# Designing a nanobody against the TFIIS N-terminal domain of Mediator subunit 26a

The target is the TFIIS N-terminal domain of probable mediator of RNA polymerase II transcription subunit 26a from Arabidopsis thaliana.

Target sequence: DEVMRIRDILSNKDDEKDSVLLESLRKLESMSMSVDILKDTEIGKAVNGLRRHSSDKISKLAKTLFAEWKRLVDQW

Starting nanobody, numbered sequentially rather than by an antibody scheme: QVQLVESGGGMVQPGGSLRLSCAASGFLVFAYGMSWVRRAPGKGPEWVSVIQGLSAEASYADSVEGRFTISRDNAKNTLYLQMNSLKPEDTALYYCARDSSVGSSGEMDYWGQGTQVTVSS

Predicted starting complex, target first:
């Protein structure tokens, strides 16, 4: 699955280039996320690891995605 | 109705390992901060570990860091505590507990009845 593929990329963040991480986050932003997908994949864990990334572009997008997904889970 | 049921406790010699389970019903463990808390004989409750909801961030008390691992299986709705390199001072009744807020830390609102861990030679 595309979400699982991206999760694996983001989980390997220390070995991936910033451009790959950013592209992966942008792909996640374009997808329709659900509580079931978040639960089954744990993509939230992988994105959480990027919220404190040294690149402002990466950390900002990661924080935005995480906040959106937290709202989705909280409203569920 | 919310229910937490711990299991996996027992007697083990120093240096041994145990894995505790906490079967949850009535809510999704994925959505809440979940903690292990222990109570040794004659002592008050001691927080051991927490795993956060969406983030899955794990934290540990200094006394167990490096020896215990908190995890979960969202499909089975079950929380785990892997305990390695056990010491006599780990002897306690171990409880799992749920954070009172969805997806964030706070006061614990539900507790299990506990499972006994005894480490002695």
């Amino acid at each position: 699955d595309e979400v699982m593929r991206i999760r694996d990329i983001l989980s390997n963040k220390d070995d991936e280039k910033d451009s790959v991480l950013l592209e992966s986050l942008r792909k996640l932003e374009s997808m329709s996320m659900s509580v079931d997908i978040l639960k089954d994949t744990e993509i939230g864990k992988a994105v959480n690891g990027l919220r404190r990334h040294s690149s402002d572009k990466i950390s900002k997008l990661a924080k935005t995605l995480f906040a959106e997904w937290k709202r989705l889970v909280d409203q569920w | 109705q919310v229910q937490l049921v711990e299991s996996g406790g027992g007697m083990v010699q120093p240096g041994g390992s145990l894995r505790l389970s906490c079967a949850a019903s009535g809510f999704l463990v994925f959505a809440y901060g979940m903690s292990w808390v222990r109570r040794a004989p004659g002592k008050g409750p001691e927080w051991v570990s927490v795993i956060q909801g969406l983030s899955a961030e794990a934290s540990y008390a200094d006394s167990v860091e490096g020896r215990f691992t908190i995890s979960r299986d969202n499909a089975k709705n079950t929380l785990y505590l892997q305990m390695n390199s056990l010491k006599p001072e780990d002897t306690a009744l171990y409880y799992c507990a749920r954070d009172s807020s969805v997806g964030s830390s706070g006061e614990m609102d539900y507790w299990g009845q506990g499972t006994q861990v005894t480490v002695s030679s």

All structures and binding effects here are computed estimates that only experiments could confirm.

## CDR1 position 30, paired with CDR3 swaps

Should a binder carrying F30Q and V102H be considered a downgrade from the starting design?

Yes, it is predicted to be a large downgrade. The binder's F30, in CDR1, rests against target L38, K39 and V73, while its V102, in CDR3, only grazes target K70. After the swaps, no bound arrangement can be modelled reliably. Polar glutamine is probably a poor substitute for an aromatic ring on this largely nonpolar patch, though the step does not separate the two swaps. The start remains the template, meaning the best design so far, on which each step builds.

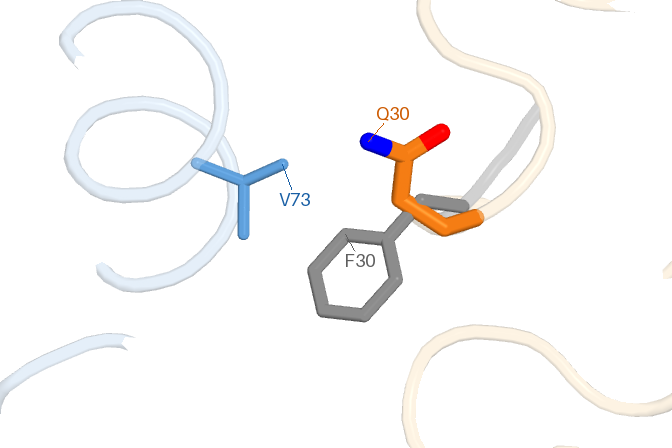
F30Q near target V73, with the old binder laid onto the new pose, the old side chain in gray, the new one in orange and the target in blue. These views use one predicted model apiece and draw its polar contacts as dashes; the text goes by what most predictions agree on, which may be fewer bonds.

Which word fits predicted binding with F30E and G103W: stronger or weaker?

Weaker, by a wide margin. The binder again gives up the ring that meets target L38, K39 and V73, and its placement becomes uncertain. Burying a charged glutamate there would likely be costly. The binder's G103 has no lasting target contact, but a bulky tryptophan could disturb CDR3 and share the blame. Neither swap is kept.

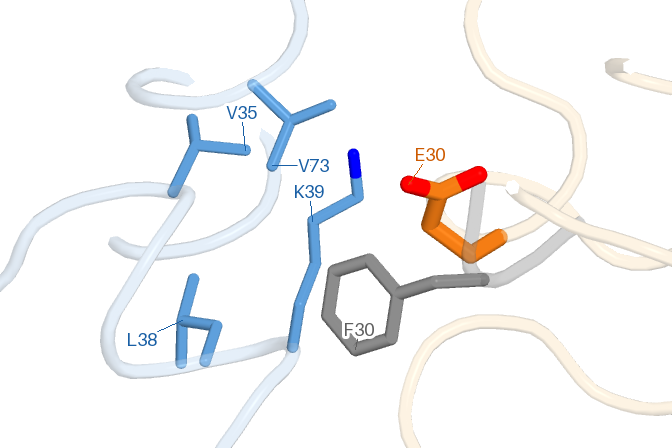
F30E with target V35, L38, K39 and V73.

## The fringes of CDR2 and CDR3

What happens to affinity for the target when Q52E is introduced into the binder?

Predicted affinity holds steady. Neither glutamine nor glutamate at this CDR2 position touches the target consistently, so the new charge has no partner there. Elsewhere, binder F30 slips off target V73 and binder E57 loses its salt bridge to target R52, with no apparent cost. The template keeps Q52.

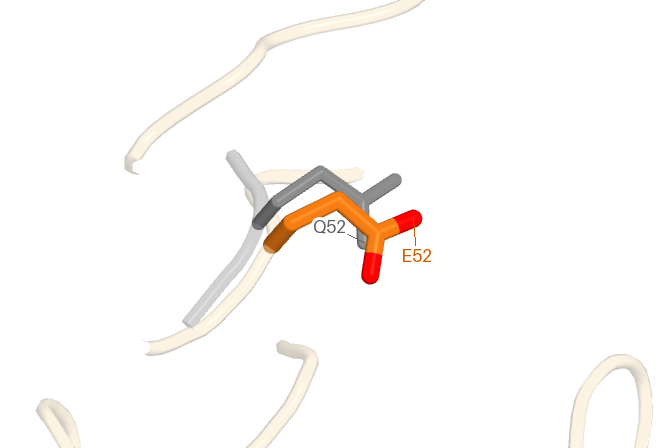
Q52E, with no target residue close enough to be drawn.

Is the combination of V102I and S105P a gain or a loss for binding?

Seemingly neither; the prediction is a wash. The binder's slightly larger I102 brushes target K70 just as valine does, and position 105 stays clear of the target as serine or proline. Binder L54 gains a backbone-to-backbone hydrogen bond with target K45, while the salt bridge from binder E57 to target R52 disappears. The template is unchanged.

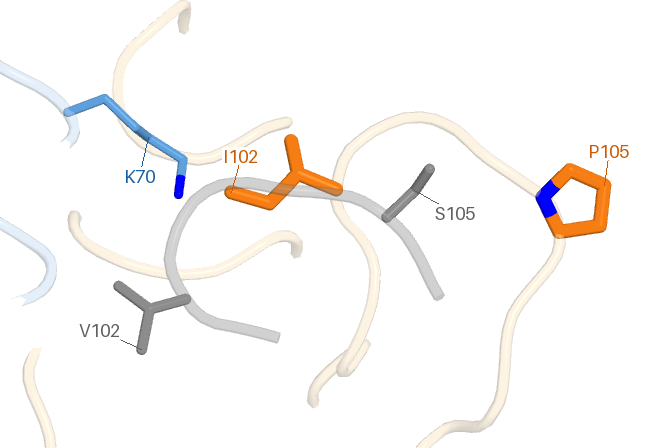
V102I and S105P with target K70, the old binder superimposed on the new pose.

Does G103S count as a downgrade from the template?

No, it is computed to be essentially a lateral move. Serine adds a small polar side chain to CDR3 but engages the target no more than glycine does. Binder F30 and A31 pick up target V35 and V73, respectively, and binder L54 trades packing against target K70 for a backbone hydrogen bond with K45. Binder E57 loses its salt bridge to target R52. These shifts bring no evident net benefit, and the swap is dropped.

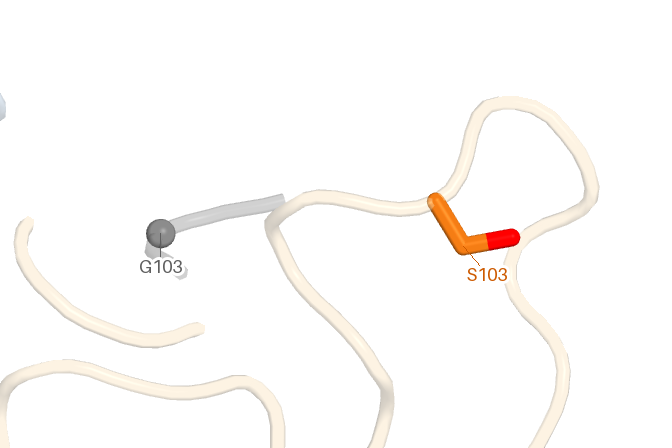
G103S, with the old binder laid onto the new pose and no target residue near enough to show.

With A58I and G103N together, is binding expected to be stronger or weaker?

Stronger, according to the prediction. Neither binder position, 58 in CDR2 or 103 in CDR3, holds a target contact before or after. The only addition is binder F30 against target V35, which also appears with the neutral G103S, so the contacts do not explain the gain. Neither swap can be credited alone, and both enter the template.

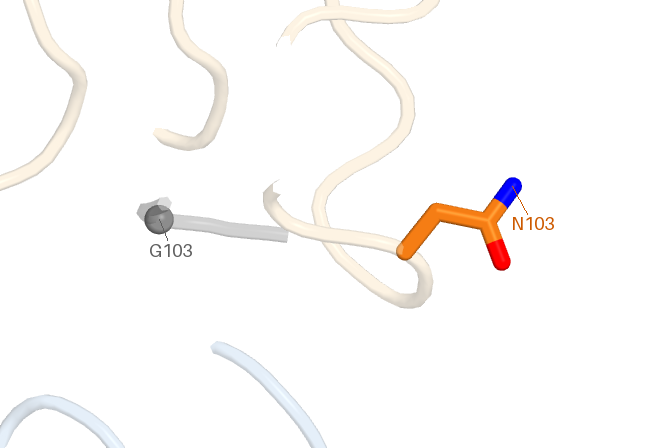
G103N, with the old binder overlaid on the new pose and no target residue within drawing range.

How does affinity respond when S105P alone is added to this template?

Modelled affinity stays about level. Proline restricts the backbone, but binder position 105 still makes no stable contact. Nearby, binder N103 and the backbone of V102 form hydrogen bonds to target K70, and V102 meets target D74, while binder F30 leaves target V35. Extra CDR3 contacts evidently need not make a better design. The template retains S105.

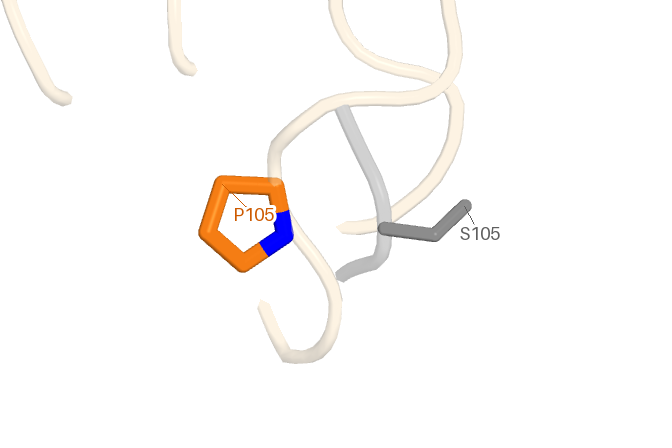
S105P, with the old binder laid onto the new pose and no target residue close enough to appear.

## CDR1 position 28 and the flanks of CDR3

Would you call L28F with M108L a gain or a loss for binding?

Apparently neither, as predicted binding hardly moves. In the template, binder L28 lies against target K39 and W76; phenylalanine keeps only W76. Binder position 108 is out of contact with either side chain. Binder A31 and N74 gain packing with target W76 and K39, respectively, and the backbone of binder V102 hydrogen-bonds to target K70, but binder F30 loses target V35 and V73. The larger ring seems merely to redistribute contacts, and both swaps are set aside.

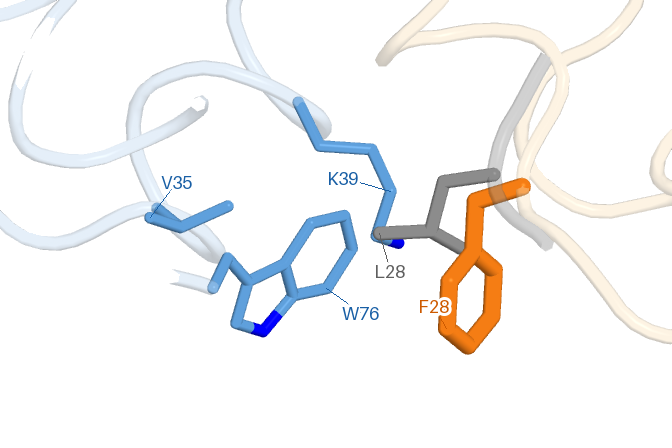
L28F with target V35, K39 and W76.

Should the S100R and M108L variant be regarded as a downgrade?

No, the prediction puts it about even with the template. Neither CDR3 position makes a lasting contact with the target, before or after. Binder V102 settles against target D74, and binder N103 both touches and hydrogen-bonds to target K70. As with S105P, more contact in this region brings no clear reward, so the template stands.

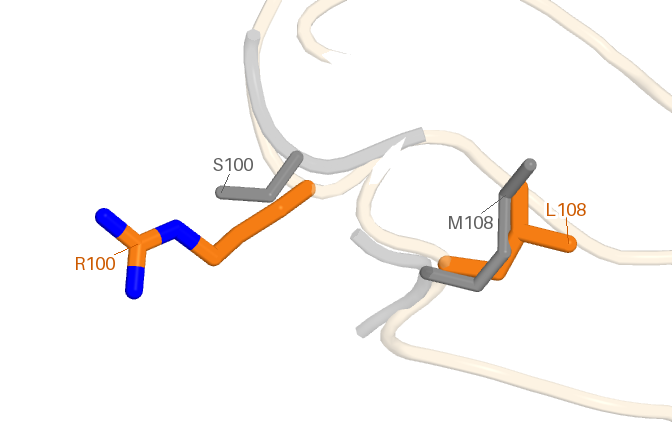
S100R and M108L, with no target residue near enough to be drawn.

Pick the word for the L28E variant's binding: stronger or weaker?

Stronger, as modelled. The binder's new glutamate still lies against target W76, and it replaces leucine's simple packing against target K39 with a salt bridge. It plausibly suits both neighbours, offering its short carbon stem to the ring and its negative charge to the lysine. Binder A31 also gains target W76 and binder N74 gains target K39, while binder F30 loses target V35 and V73. Those same shifts accompany the neutral L28F step, which points to the salt bridge as the useful difference. E28 joins the template.

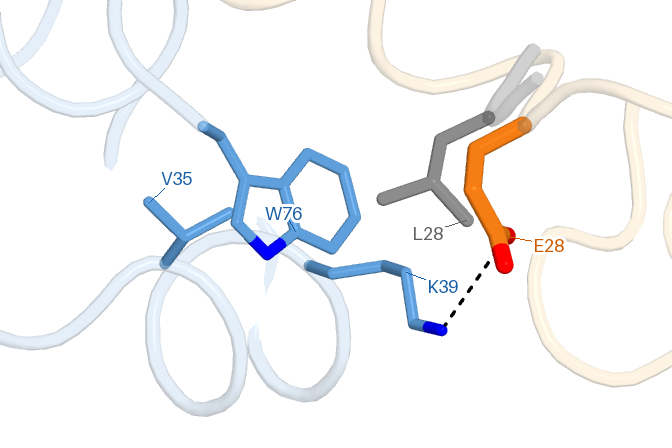
L28E with target V35, K39 and W76.

## The centre of CDR2

What becomes of affinity when the binder receives S55T and D109G?

Predicted affinity falls sharply. Binder S55 fits against target N48 and F66, and threonine keeps both contacts, but its neighbours shift. Binder L54 loses target L38 and G44 while gaining V73, and binder E57 stops packing against target N48. A new hydrogen bond from binder S104 to target D74 does not make up for the loss. Threonine's extra methyl group may crowd CDR2, or removing the binder's D109, which has no target contact, may unsettle CDR3. The step cannot distinguish these causes, and neither swap is kept.

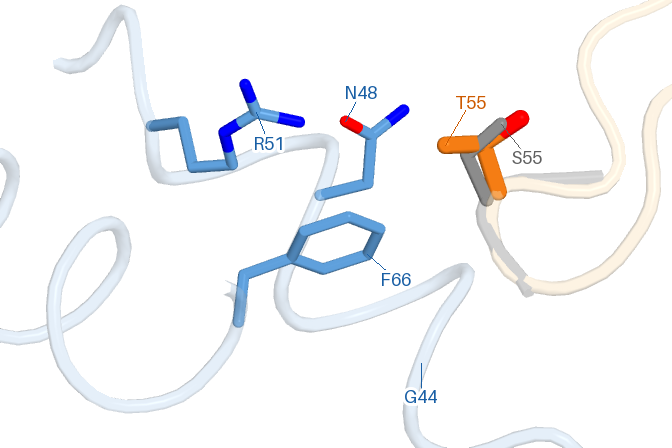
S55T with target G44, N48, R51 and F66.

In your view, is A56W a gain or a loss for binding?

Seemingly a loss, on the computed comparison. Binder A56 sits against target K45, and tryptophan extends that contact to target E42. However, E42 loses its salt bridge with binder R72 and its hydrogen bond with binder N74, both framework residues. Binder A31 also leaves target W76, while binder F30 regains target V73. The large ring probably displaces polar interactions worth more than its own packing, so A56 stays.

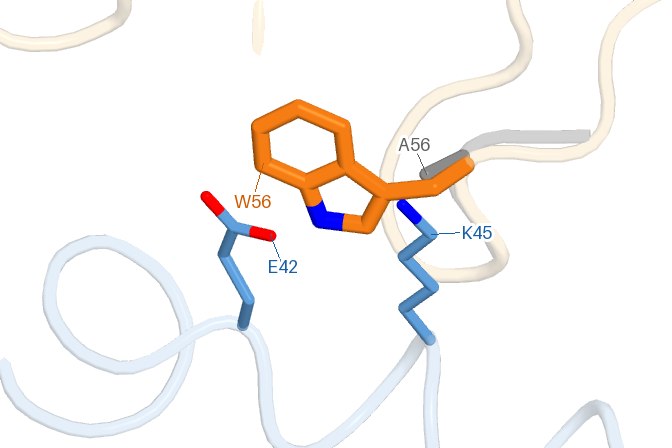
A56W with target E42 and K45.

## CDR1 and CDR2 across the binding face

Is pairing F30S with A56W a downgrade from the template?

Yes, a severe one is predicted. In the template, binder F30 covers target L38 and K39 and binder A56 touches target K45; the variant yields no trustworthy bound structure. A56W is already unfavourable alone, and the deeper drop here suggests that shrinking F30 to a polar serine does further harm. Both swaps are discarded.

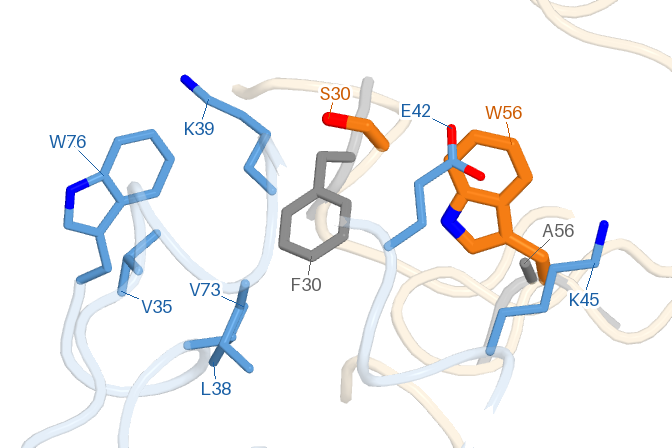
F30S and A56W with target V35, L38, K39, E42, K45, V73 and W76.

Do E28L and Q52D make modelled binding stronger or weaker?

Much weaker, by the prediction. Restoring leucine at binder position 28 leaves packing against target K39 and W76 but removes the salt bridge. Binder D52, like Q52, has no stable target contact. Binder S55 and E57 both lose their packing against target N48 and binder A31 leaves target W76, although E57 gains a salt bridge to target R51 and binder N103 meets target D74. Undoing L28E likely explains part of the drop, and aspartate may add to it by reshaping CDR2. The template keeps E28 and Q52.

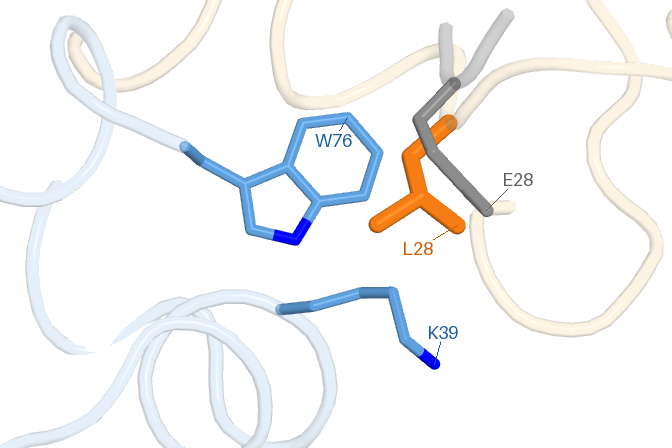
E28L with target K39 and W76.

What happens to affinity with F30V as the only swap?

Computed affinity falls steeply. With the binder's ring gone from target L38 and K39, the complex can no longer be placed with confidence. This step isolates position 30 and shows that being nonpolar is not enough: short, branched valine presumably cannot cover the surface that phenylalanine does. F30 remains.

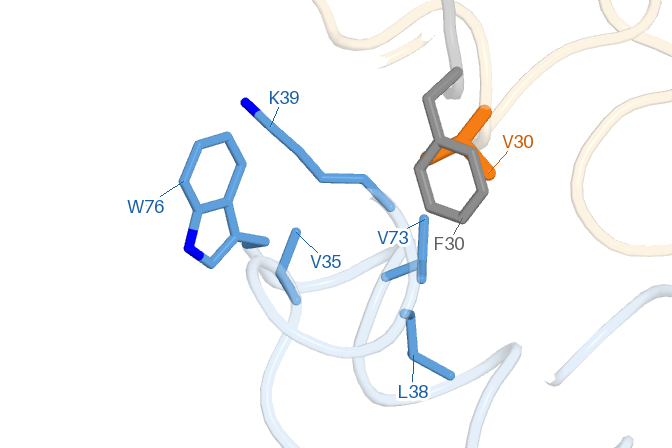
F30V with target V35, L38, K39, V73 and W76.

## CDR3 position 100

Would you judge S100R by itself a gain or a loss for binding?

Seemingly a gain, though the predicted margin is slight. Neither serine nor arginine at this binder position contacts the target steadily, so the contacts offer no explanation. The same swap is neutral alongside M108L on an earlier template, which is reason to read the benefit cautiously. R100 is carried forward.

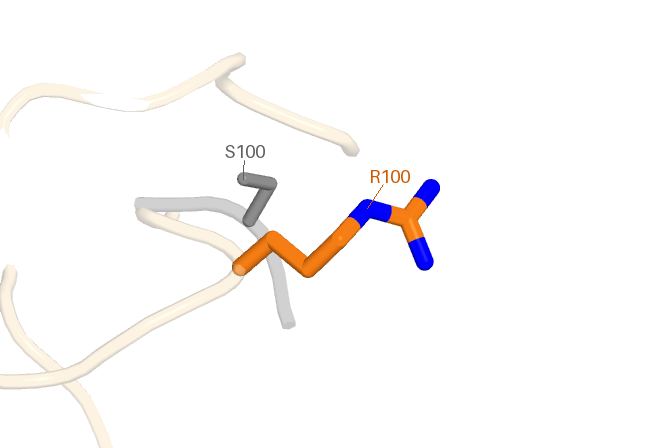
S100R, with no target residue close enough to show.

## The whole interface

The best design overall carries L28E, A58I, S100R and G103N. It is predicted to bind far better than the start, with moderate confidence in the modelled interface.

Its sequence: QVQLVESGGGMVQPGGSLRLSCAASGFEVFAYGMSWVRRAPGKGPEWVSVIQGLSAEISYADSVEGRFTISRDNAKNTLYLQMNSLKPEDTALYYCARDRSVNSSGEMDYWGQGTQVTVSS

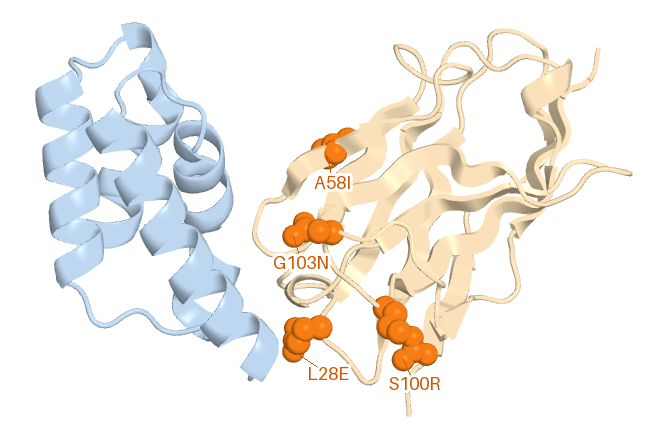
The whole final complex, with the target in pale blue, the binder in pale orange and the side chains that differ from the start as orange spheres.

The predictions favour a binder that grips this largely helical site through CDR1 and CDR2. In CDR1, they favour phenylalanine at position 30 against target L38 and K39, since every variant that replaces it fares far worse. Position 28 does best as glutamate, pairing with target K39 while it and binder A31 touch target W76.

In CDR2, the binder's nonpolar L54 lies among target L38, G44, F66, W69 and K70, and its acidic E57 meets target N48 and R52, though neither is swapped directly. Small residues appear preferable between them: alanine at 56 beside target K45 and, less certainly, serine at 55 beside target N48 and F66. The binder's framework R72 and N74 should stay free to reach target E42.

The predictions argue against polar or smaller replacements for binder F30, bulk at position 56 and removal of the charge at position 28. They give little reason to pursue extra CDR3 contacts with target K70 and D74. They do favour A58I with G103N, and marginally S100R, for reasons the contacts leave open.